# Side-chain replacements in a nanobody against RelE

Our target is the bacterial addiction module toxin RelE: MKVIKILPVRFYQEESGAIPVLKWLRELSKEDRKIIGDDIKVVQKDWSVGIGTSLVKSLGKSLWEVRSRLDNRIARILFCIESGEIILLHGFIKKTQKTPIQEIDLAIKRMKNYKRIL

Our starting nanobody, numbered sequentially along its chain: DVQLVESGGGLVQAGGSLRLSCAASGFIFEDDSVYWGRQAPGKGREWVSGIIGGFDSTAYASSVKGRFTISRDNAKNTLYLQMNNLKPEDTALYYCVKDKDDGYSFFYLDGADDYWGQGTQVTVSS

Folding the sequences together gives this model.
């Protein structure tokens, strides 16, 4: 069986032209970016056939999170699926186990804005 | 070593079109992020459009979105920029740029240590 659909990745862009996830990634070290990129690529490849629970977590309200383990930190990239594409909405690094509500609220705001502009 | 050679610039009237090309060598073209930057007279460098290597995702500066289309031909190691509905504000020296990092290179704005070509001049007359 060869039905593996690799989902396209798009980066949310604000009306101002800013691309917050790209800006955030550029501020990280080369090593951190590679780990995060590899993990996003796993999500691209495995979404259609099921994702393991250790890498991706549902946050409810159609919002998802990729968790990338960097040395002594965890990077979290919040995304949604829209029209068969992965839309990267927000990235941050926090030590807490639970994703802070303000990060979720920002991602939801961006997701709603993305859908409105479609 | 990384080599980037731009071509296709020129003088064009507002509303016109140009297609820029960048011949690339010295790296694994399809795996790395490549982008177009530009520098208008008296202004700093500005990113224009890029392809994010590992994902093959495209991104555009808001000033060119809808008018410019980036693409690449991995068999020819060539990056393209199709520029339509050109405006005098697009007048600049256009550079092909390869991000300094190999692999999941996430270009955006600051390309100080990136590999820059010599540039090709685009001049848009009113």
């Amino acid at each position: 069986m060869k039905v593996i659909k690799i989902l396209p990745v798009r980066f949310y862009q604000e009306e101002s032209g800013a691309i917050p996830v790209l800006k955030w990634l550029r501020e990280l070290s080369k090593e951190d970016r590679k780990i995060i990129g590899d993990d996003i690529k796993v999500v691209q490849k495995d979404w259609s056939v099921g994702i393991g629970t250790s890498l991706v977590k549902s946050l409810g309200k159609s919002l998802w999170e990729v968790r990338s383990r960097l040395d002594n930190r965890i990077a979290r990239i919040l995304f949604c699926i829209e029209s068969g594409e992965i839309i990267l909405l927000h990235g941050f690094i926090k030590k807490t186990q639970k994703t802070p509500i303000q990060e979720i609220d920002l991602a939801i705001k961006r997701m709603k804005n993305y859908k409105r502009i479609l | 070593d990384v080599q980037l050679v731009e071509s296709g610039g020129g003088l064009v009237q507002a509303g016109g079109s140009l297609r820029l090309s960048c011949a690339a060598s010295g790296f694994i073209f399809e795996d790395d992020s490549v982008y177009w930057g530009r520098q208008a007279p008296g202004k700093g460098r500005e990113w224009v459009s890029g392809i994010i290597g590992g994902f093959d995702s495209t991104a555009y500066a808001s000033s060119v979105k809808g008018r410019f289309t980036i693409s690449r031909d991995n068999a020819k190691n060539t990056l393209y920029l199709q520029m339509n509905n050109l405006k005098p504000e697009d007048t600049a020296l256009y550079y092909c740029v390869k991000d300094k990092d190999d692999g999941y290179s996430f270009f955006y704005l600051d390309g100080a240590d990136d590999y820059w070509g010599q540039g090709t001049q685009v001049t848009v007359s009113s």

All structures and effects on binding here are computed estimates, untested by experiment.

## S57T

The S57T variant should bind the target much less tightly than the starting nanobody, our first working design. In the binder's CDR2, S57 hydrogen-bonds to the backbone of V9, on a target strand. Threonine keeps the hydroxyl and adds a methyl group, yet the variant cannot be placed reliably on RelE. Perhaps there is no room for a branch so close to the target's backbone. We keep serine.

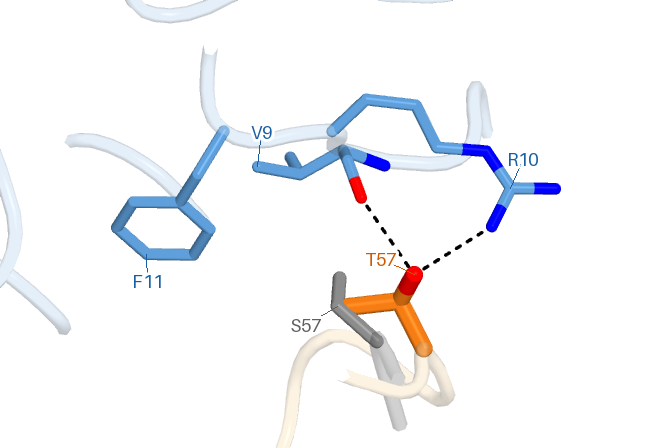
S57T beside target V9, R10 and F11, with the old side chain gray, the new one orange and target residues blue. Each close-up shows one of several predicted models, with close polar atoms joined by dashes; a bond that most other predictions lack is treated as absent in the text.

## F55N and Y104R

In our computational screen, F55N with Y104R is predicted to weaken binding sharply. The binder's F55, in CDR2, lies between target strand residues V9 and F11 and helical G37, I40 and K41. Its Y104, in CDR3, rests along target K34, G37, D38 and K41 and hydrogen-bonds to D38. With both rings gone, no dependable complex emerges. We cannot divide the blame, and we keep neither replacement.

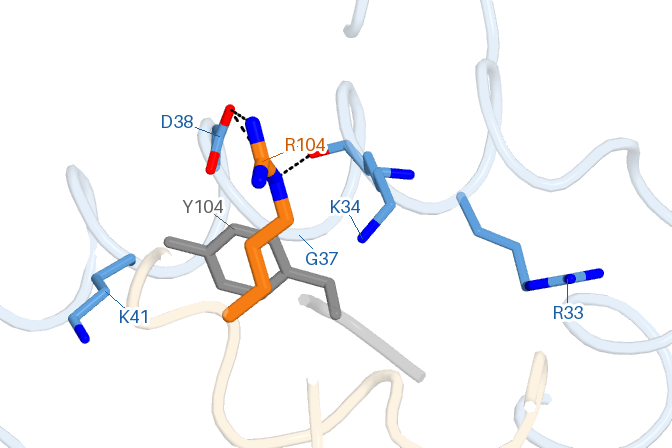
Y104R with target R33, K34, G37, D38 and K41.

## Y104A

Judged against the working design, Y104A is expected to diminish binding. Alanine has neither the ring that covers the target helix nor the hydroxyl that reaches D38, and the binder's position becomes uncertain. Target G37 has no side chain, so it plausibly leaves a flat patch that suits a ring. Tyrosine stays.

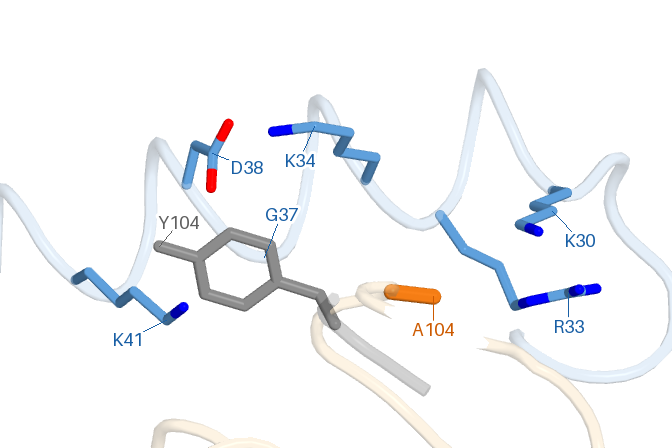
Y104A with target K30, R33, K34, G37, D38 and K41.

## Y104S and F106R

If the binder undergoes Y104S and F106R, we predict that its complex will form far less readily. F106, also in CDR3, nestles against target L22, L25 and R33, while its backbone hydrogen-bonds to R26. The variant has no trustworthy placement. Serine is probably too short to stand in for tyrosine, and arginine would bring positive charge to an already basic surface. Either could be responsible, and we drop both.

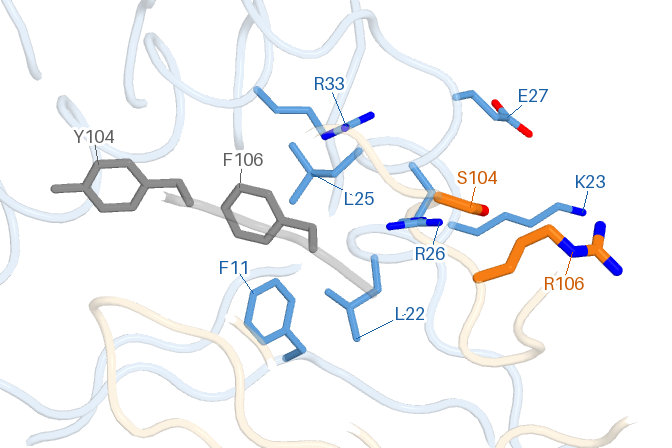
Y104S and F106R laid onto the earlier pose, with target L22, L25, R26 and R33 among the residues drawn.

## A59V

Under A59V, the predicted affinity moves upward. The binder's A59, in CDR2, only grazes I19 on a target loop, whereas valine settles against it. Two added methyl groups seem to close a gap between nonpolar side chains, at a residue that the binder's framework W47 also touches. V59 joins the working design.

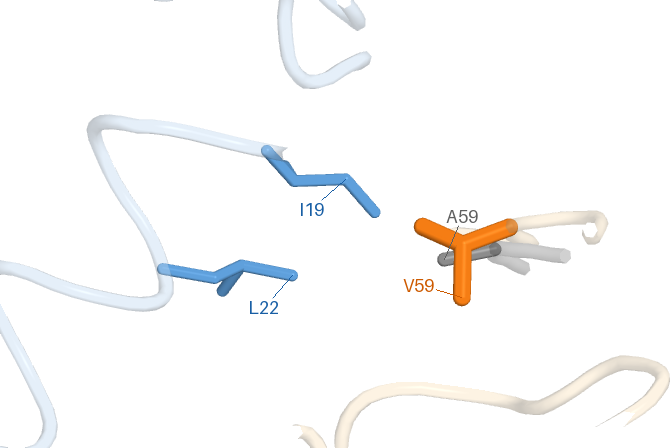
A59V with target I19 and L22.

## T58Y

With T58Y, modeled binding suffers. Next door in CDR2, T58 just brushes R10 on the target strand. The larger tyrosine finds no lasting partner, and the binder's F55 loses touch with target F11. The added bulk may disturb the loop while gaining nothing, so we keep threonine.

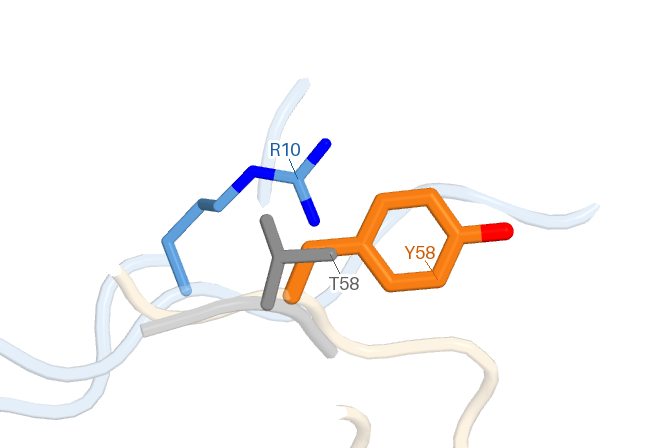
T58Y beside target R10.

## F107D

The F107D variant should bind more tightly than the working design. F107, in the binder's CDR3, hardly reaches target R26, but aspartate lies against it. The new salt bridges form elsewhere, from binder D101 to target R26 and from binder D102 to target R33, and F55 picks up contact with target V9. An acidic residue probably suits this basic helix better than an underused ring does. We carry D107 forward.

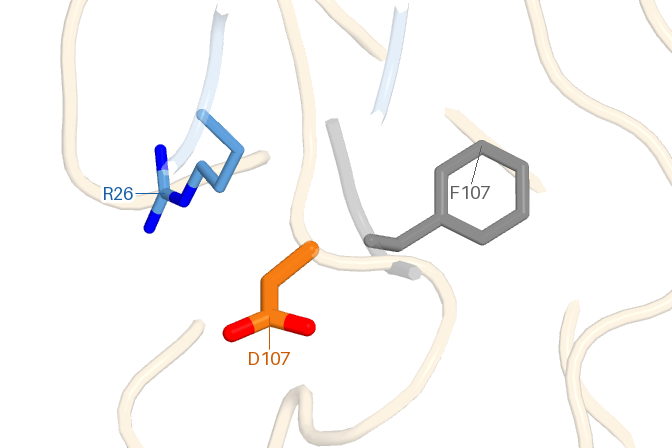
F107D beside target R26.

## I52V and D102G

Our screen predicts that I52V together with D102G strengthens binding. In CDR2, valine touches the same target residues as isoleucine, F11 and L22. In CDR3, glycine gives up the salt bridge from D102 to target R33, and F55 also loses a backbone hydrogen bond to target Q44.

Meanwhile, the binder's S105 gains hydrogen bonds to the backbone of target L22 and R26. Glycine's flexibility might let the loop settle differently, but this comparison cannot credit either replacement alone. Both enter the working design.

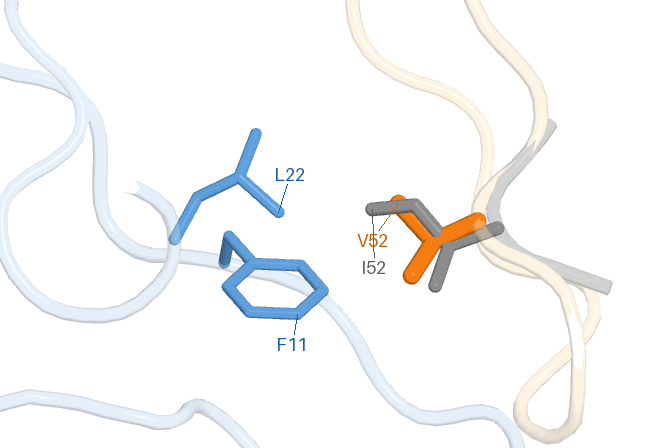
I52V with target F11 and L22.

## S105I

Compared with the working design, S105I confers greatly diminished binding in the prediction. Isoleucine still touches target L25 and R26 and reaches R33, but it has no hydroxyl for those hydrogen bonds to the helix backbone. The binder's D99 also loses its salt bridge to target R26, although D107 gains one. A small polar group appears to matter more here than added greasy surface, and serine stays.

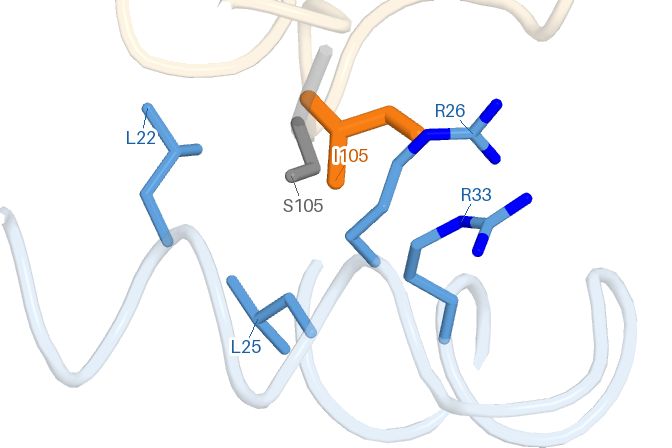
S105I with target L22, L25, R26 and R33.

## V59T

If the binder takes on V59T, its complex is expected to form much less readily. Threonine has nearly valine's shape and still meets target I19, but it offers a hydroxyl in place of a methyl. Elsewhere, binder K65 loses its hydrogen bond to target Q13, and binder D101 its salt bridge to target R26. Together with the alanine comparison, this suggests that the position needs both enough size and a nonpolar surface. We keep valine.

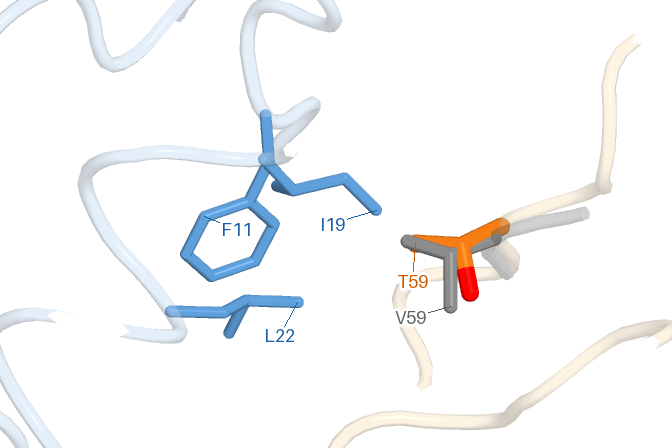
V59T with target F11, I19 and L22.

## S105R and D107S

Under S105R and D107S, computed affinity moves downward. Arginine at binder position 105 forfeits serine's hydrogen bonds and puts positive charge close to target R33. Position 107 makes a backbone hydrogen bond to target R26 but is no longer acidic, and the salt bridge from binder D99 to R26 disappears. Both replacements make CDR3 less negative, which may be unwelcome here, though we cannot separate their effects. Neither is kept.

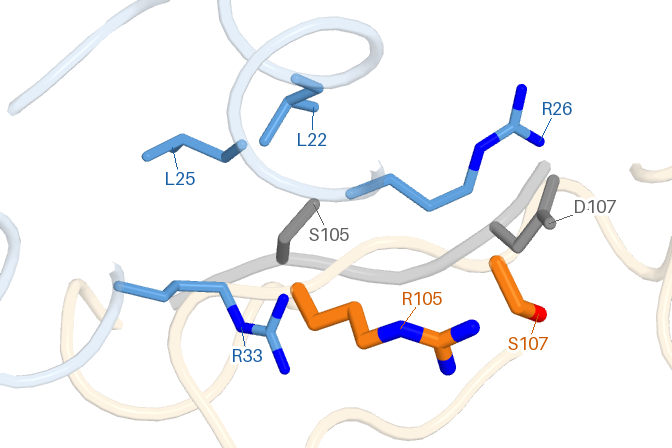
S105R and D107S with target L22, L25, R26 and R33.

## G54T and S105T

As for G54T with S105T, predicted binding suffers badly. In CDR2, threonine turns a glancing contact with target K41 into a fuller one. In CDR3, threonine keeps the hydrogen bond to the backbone of target L22 but loses the one to R26. Binder D107 gains a salt bridge to R26, while V52 parts from target L22 and Y104 no longer lies against target D38. Either added branch could shift the fit, and we discard the pair.

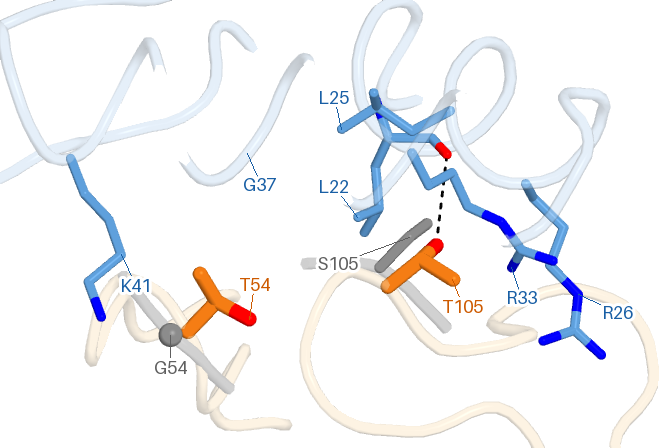
G54T and S105T with target L22, L25, R26, R33, G37 and K41.

## F55T

The F55T variant should bind far less tightly than the working design. Here the binder's F55 changes alone, and that is enough to leave the complex without a convincing arrangement. Threonine is small and partly polar, and presumably cannot span the space from target V9 and F11 to G37, I40 and K41. Phenylalanine stays.

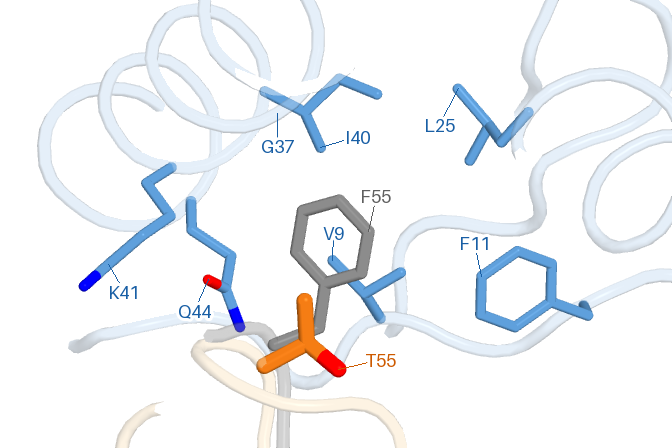
F55T laid onto the earlier pose, with target V9, F11, L25, G37, I40, K41 and Q44.

## Y108V and D114R

In the screen, Y108V with D114R is predicted to weaken binding severely. The binder's Y108 leans on target I19 and L22 and hydrogen-bonds to the I19 backbone, while D114, also in CDR3, only skims target R26. Neither new side chain holds a contact with RelE, and binder D101 loses its salt bridge to R26. Losing the tyrosine is the more visible change, but the charge reversal may also contribute. We keep neither.

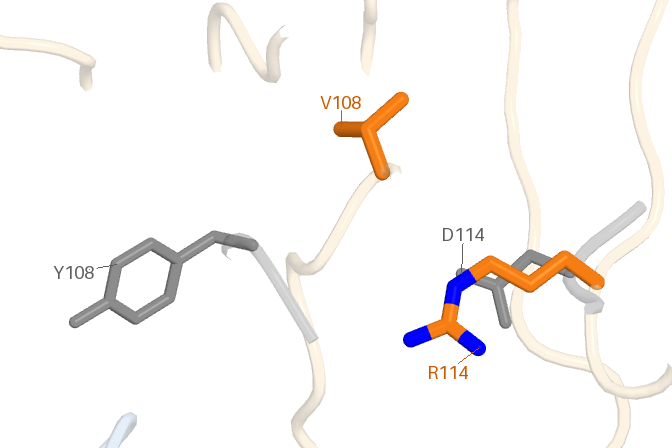
Y108V and D114R, with the old binder laid onto the new pose and no target residue near enough to draw.

## Y104R

Judged against the working design, Y104R on its own is expected to diminish binding greatly. Arginine does form a salt bridge with target D38, but it also sits close to the like charges of target K34 and K41. Binder D101 loses its salt bridge to target R33, and F55 loses contact with target V9. Pairing with one acid apparently cannot make up for a missing ring and basic neighbors. We retain tyrosine.

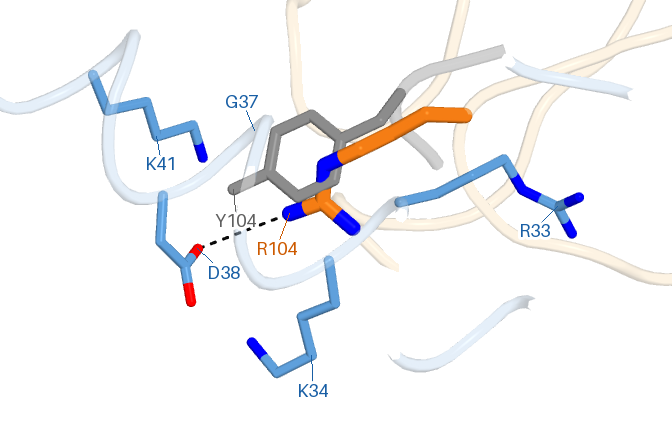
Y104R with target R33, K34, G37, D38 and K41.

## F55Y

If the binder undergoes F55Y, the modeled complex will form far less readily. The ring still meets target F11, G37 and I40, and now L25, but it leaves V9 and K41. Binder K65 also loses its hydrogen bond to target Q13. The added hydroxyl probably fits poorly in this largely nonpolar pocket, so being aromatic is not enough. F55 remains.

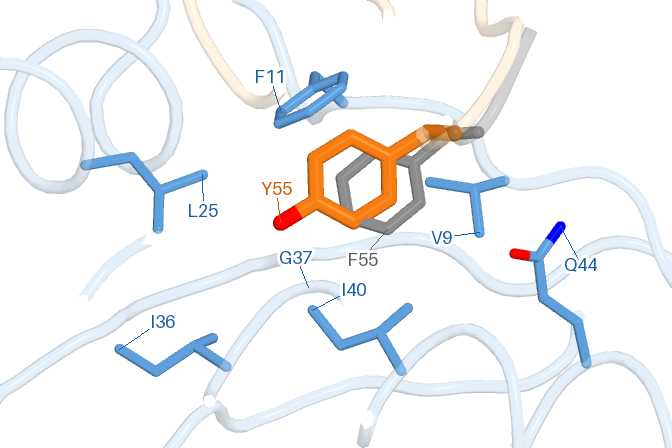
F55Y with target V9, F11, L25, I36, G37, I40 and Q44.

## F55T and Y104Q

Under F55T and Y104Q, predicted affinity falls steeply. Both binder rings around target G37 are removed, and no reliable docking remains. Glutamine can make hydrogen bonds but lacks tyrosine's broad face. Since F55T is already damaging alone, we learn little about glutamine itself. Both are dropped.

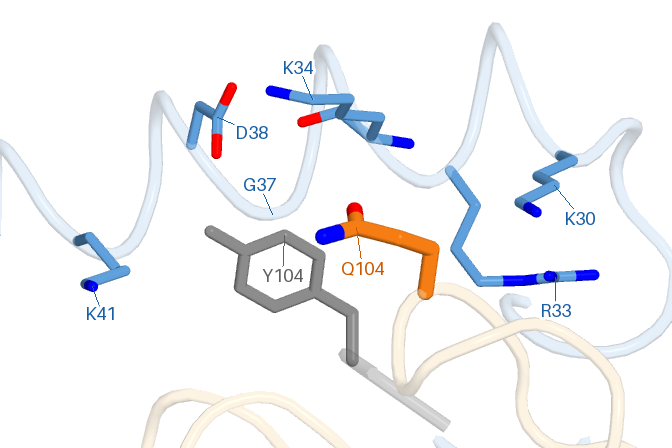
Y104Q laid onto the earlier pose, with target K30, R33, K34, G37, D38 and K41.

## V52I

With V52I, computed binding suffers. This restores the binder's original isoleucine while leaving G102 in place, so it isolates position 52. Both side chains touch target F11 and L22, and the visible loss is a distant one, the salt bridge from binder D101 to target R33. The local contacts do not explain the preference, but in this setting valine is favored, and we keep it.

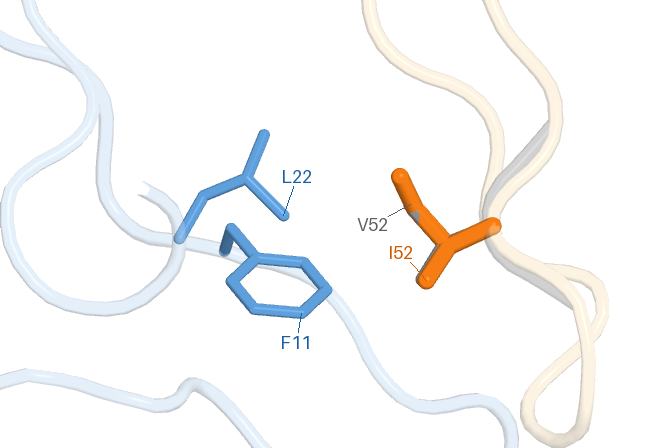
V52I with target F11 and L22.

## The final design

Our best design carries I52V, A59V, D102G and F107D. It is predicted to bind far better than the starting nanobody, and its interface is modeled with confidence.

Its sequence is: DVQLVESGGGLVQAGGSLRLSCAASGFIFEDDSVYWGRQAPGKGREWVSGIVGGFDSTVYASSVKGRFTISRDNAKNTLYLQMNNLKPEDTALYYCVKDKDGGYSFDYLDGADDYWGQGTQVTVSS

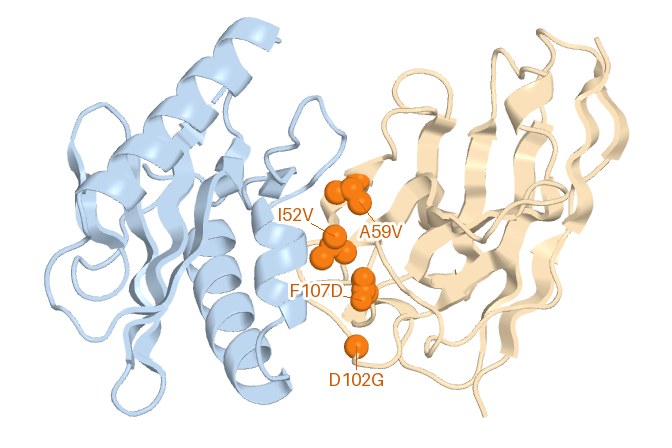
The final complex, with RelE pale blue, the nanobody pale orange and the side chains that differ from the start as orange spheres.

## What RelE wants from a binder

The predictions favor two aromatic anchors on the binder. Phenylalanine at 55 fills the pocket between the target's strand and helix, and tyrosine at 104 covers target G37 while hydrogen-bonding to D38. Around target F11, I19 and L22, they favor modest nonpolar side chains, with valine at binder positions 52 and 59. Binder W47, F106 and Y108 complete that patch, though none is tested alone.

Near the target's backbone, the models prefer small serines, at binder position 57 for target V9 and at 105 for target L22 and R26. Facing target R26 and R33, they favor an acidic CDR3, with D99 and D101 making salt bridges and D107 alongside. Not every acid is needed, since the best design has glycine at 102. At the edge, the binder's framework Y60 and K65 hydrogen-bond to target Q13.

The predictions argue against shrinking either anchor, putting arginine beside the basic helix, enlarging the serines or adding a bulky ring at 58. They also warn against seemingly mild changes: a methyl added at binder position 52 or 57, or a hydroxyl introduced at 55 or 59, is expected to weaken binding.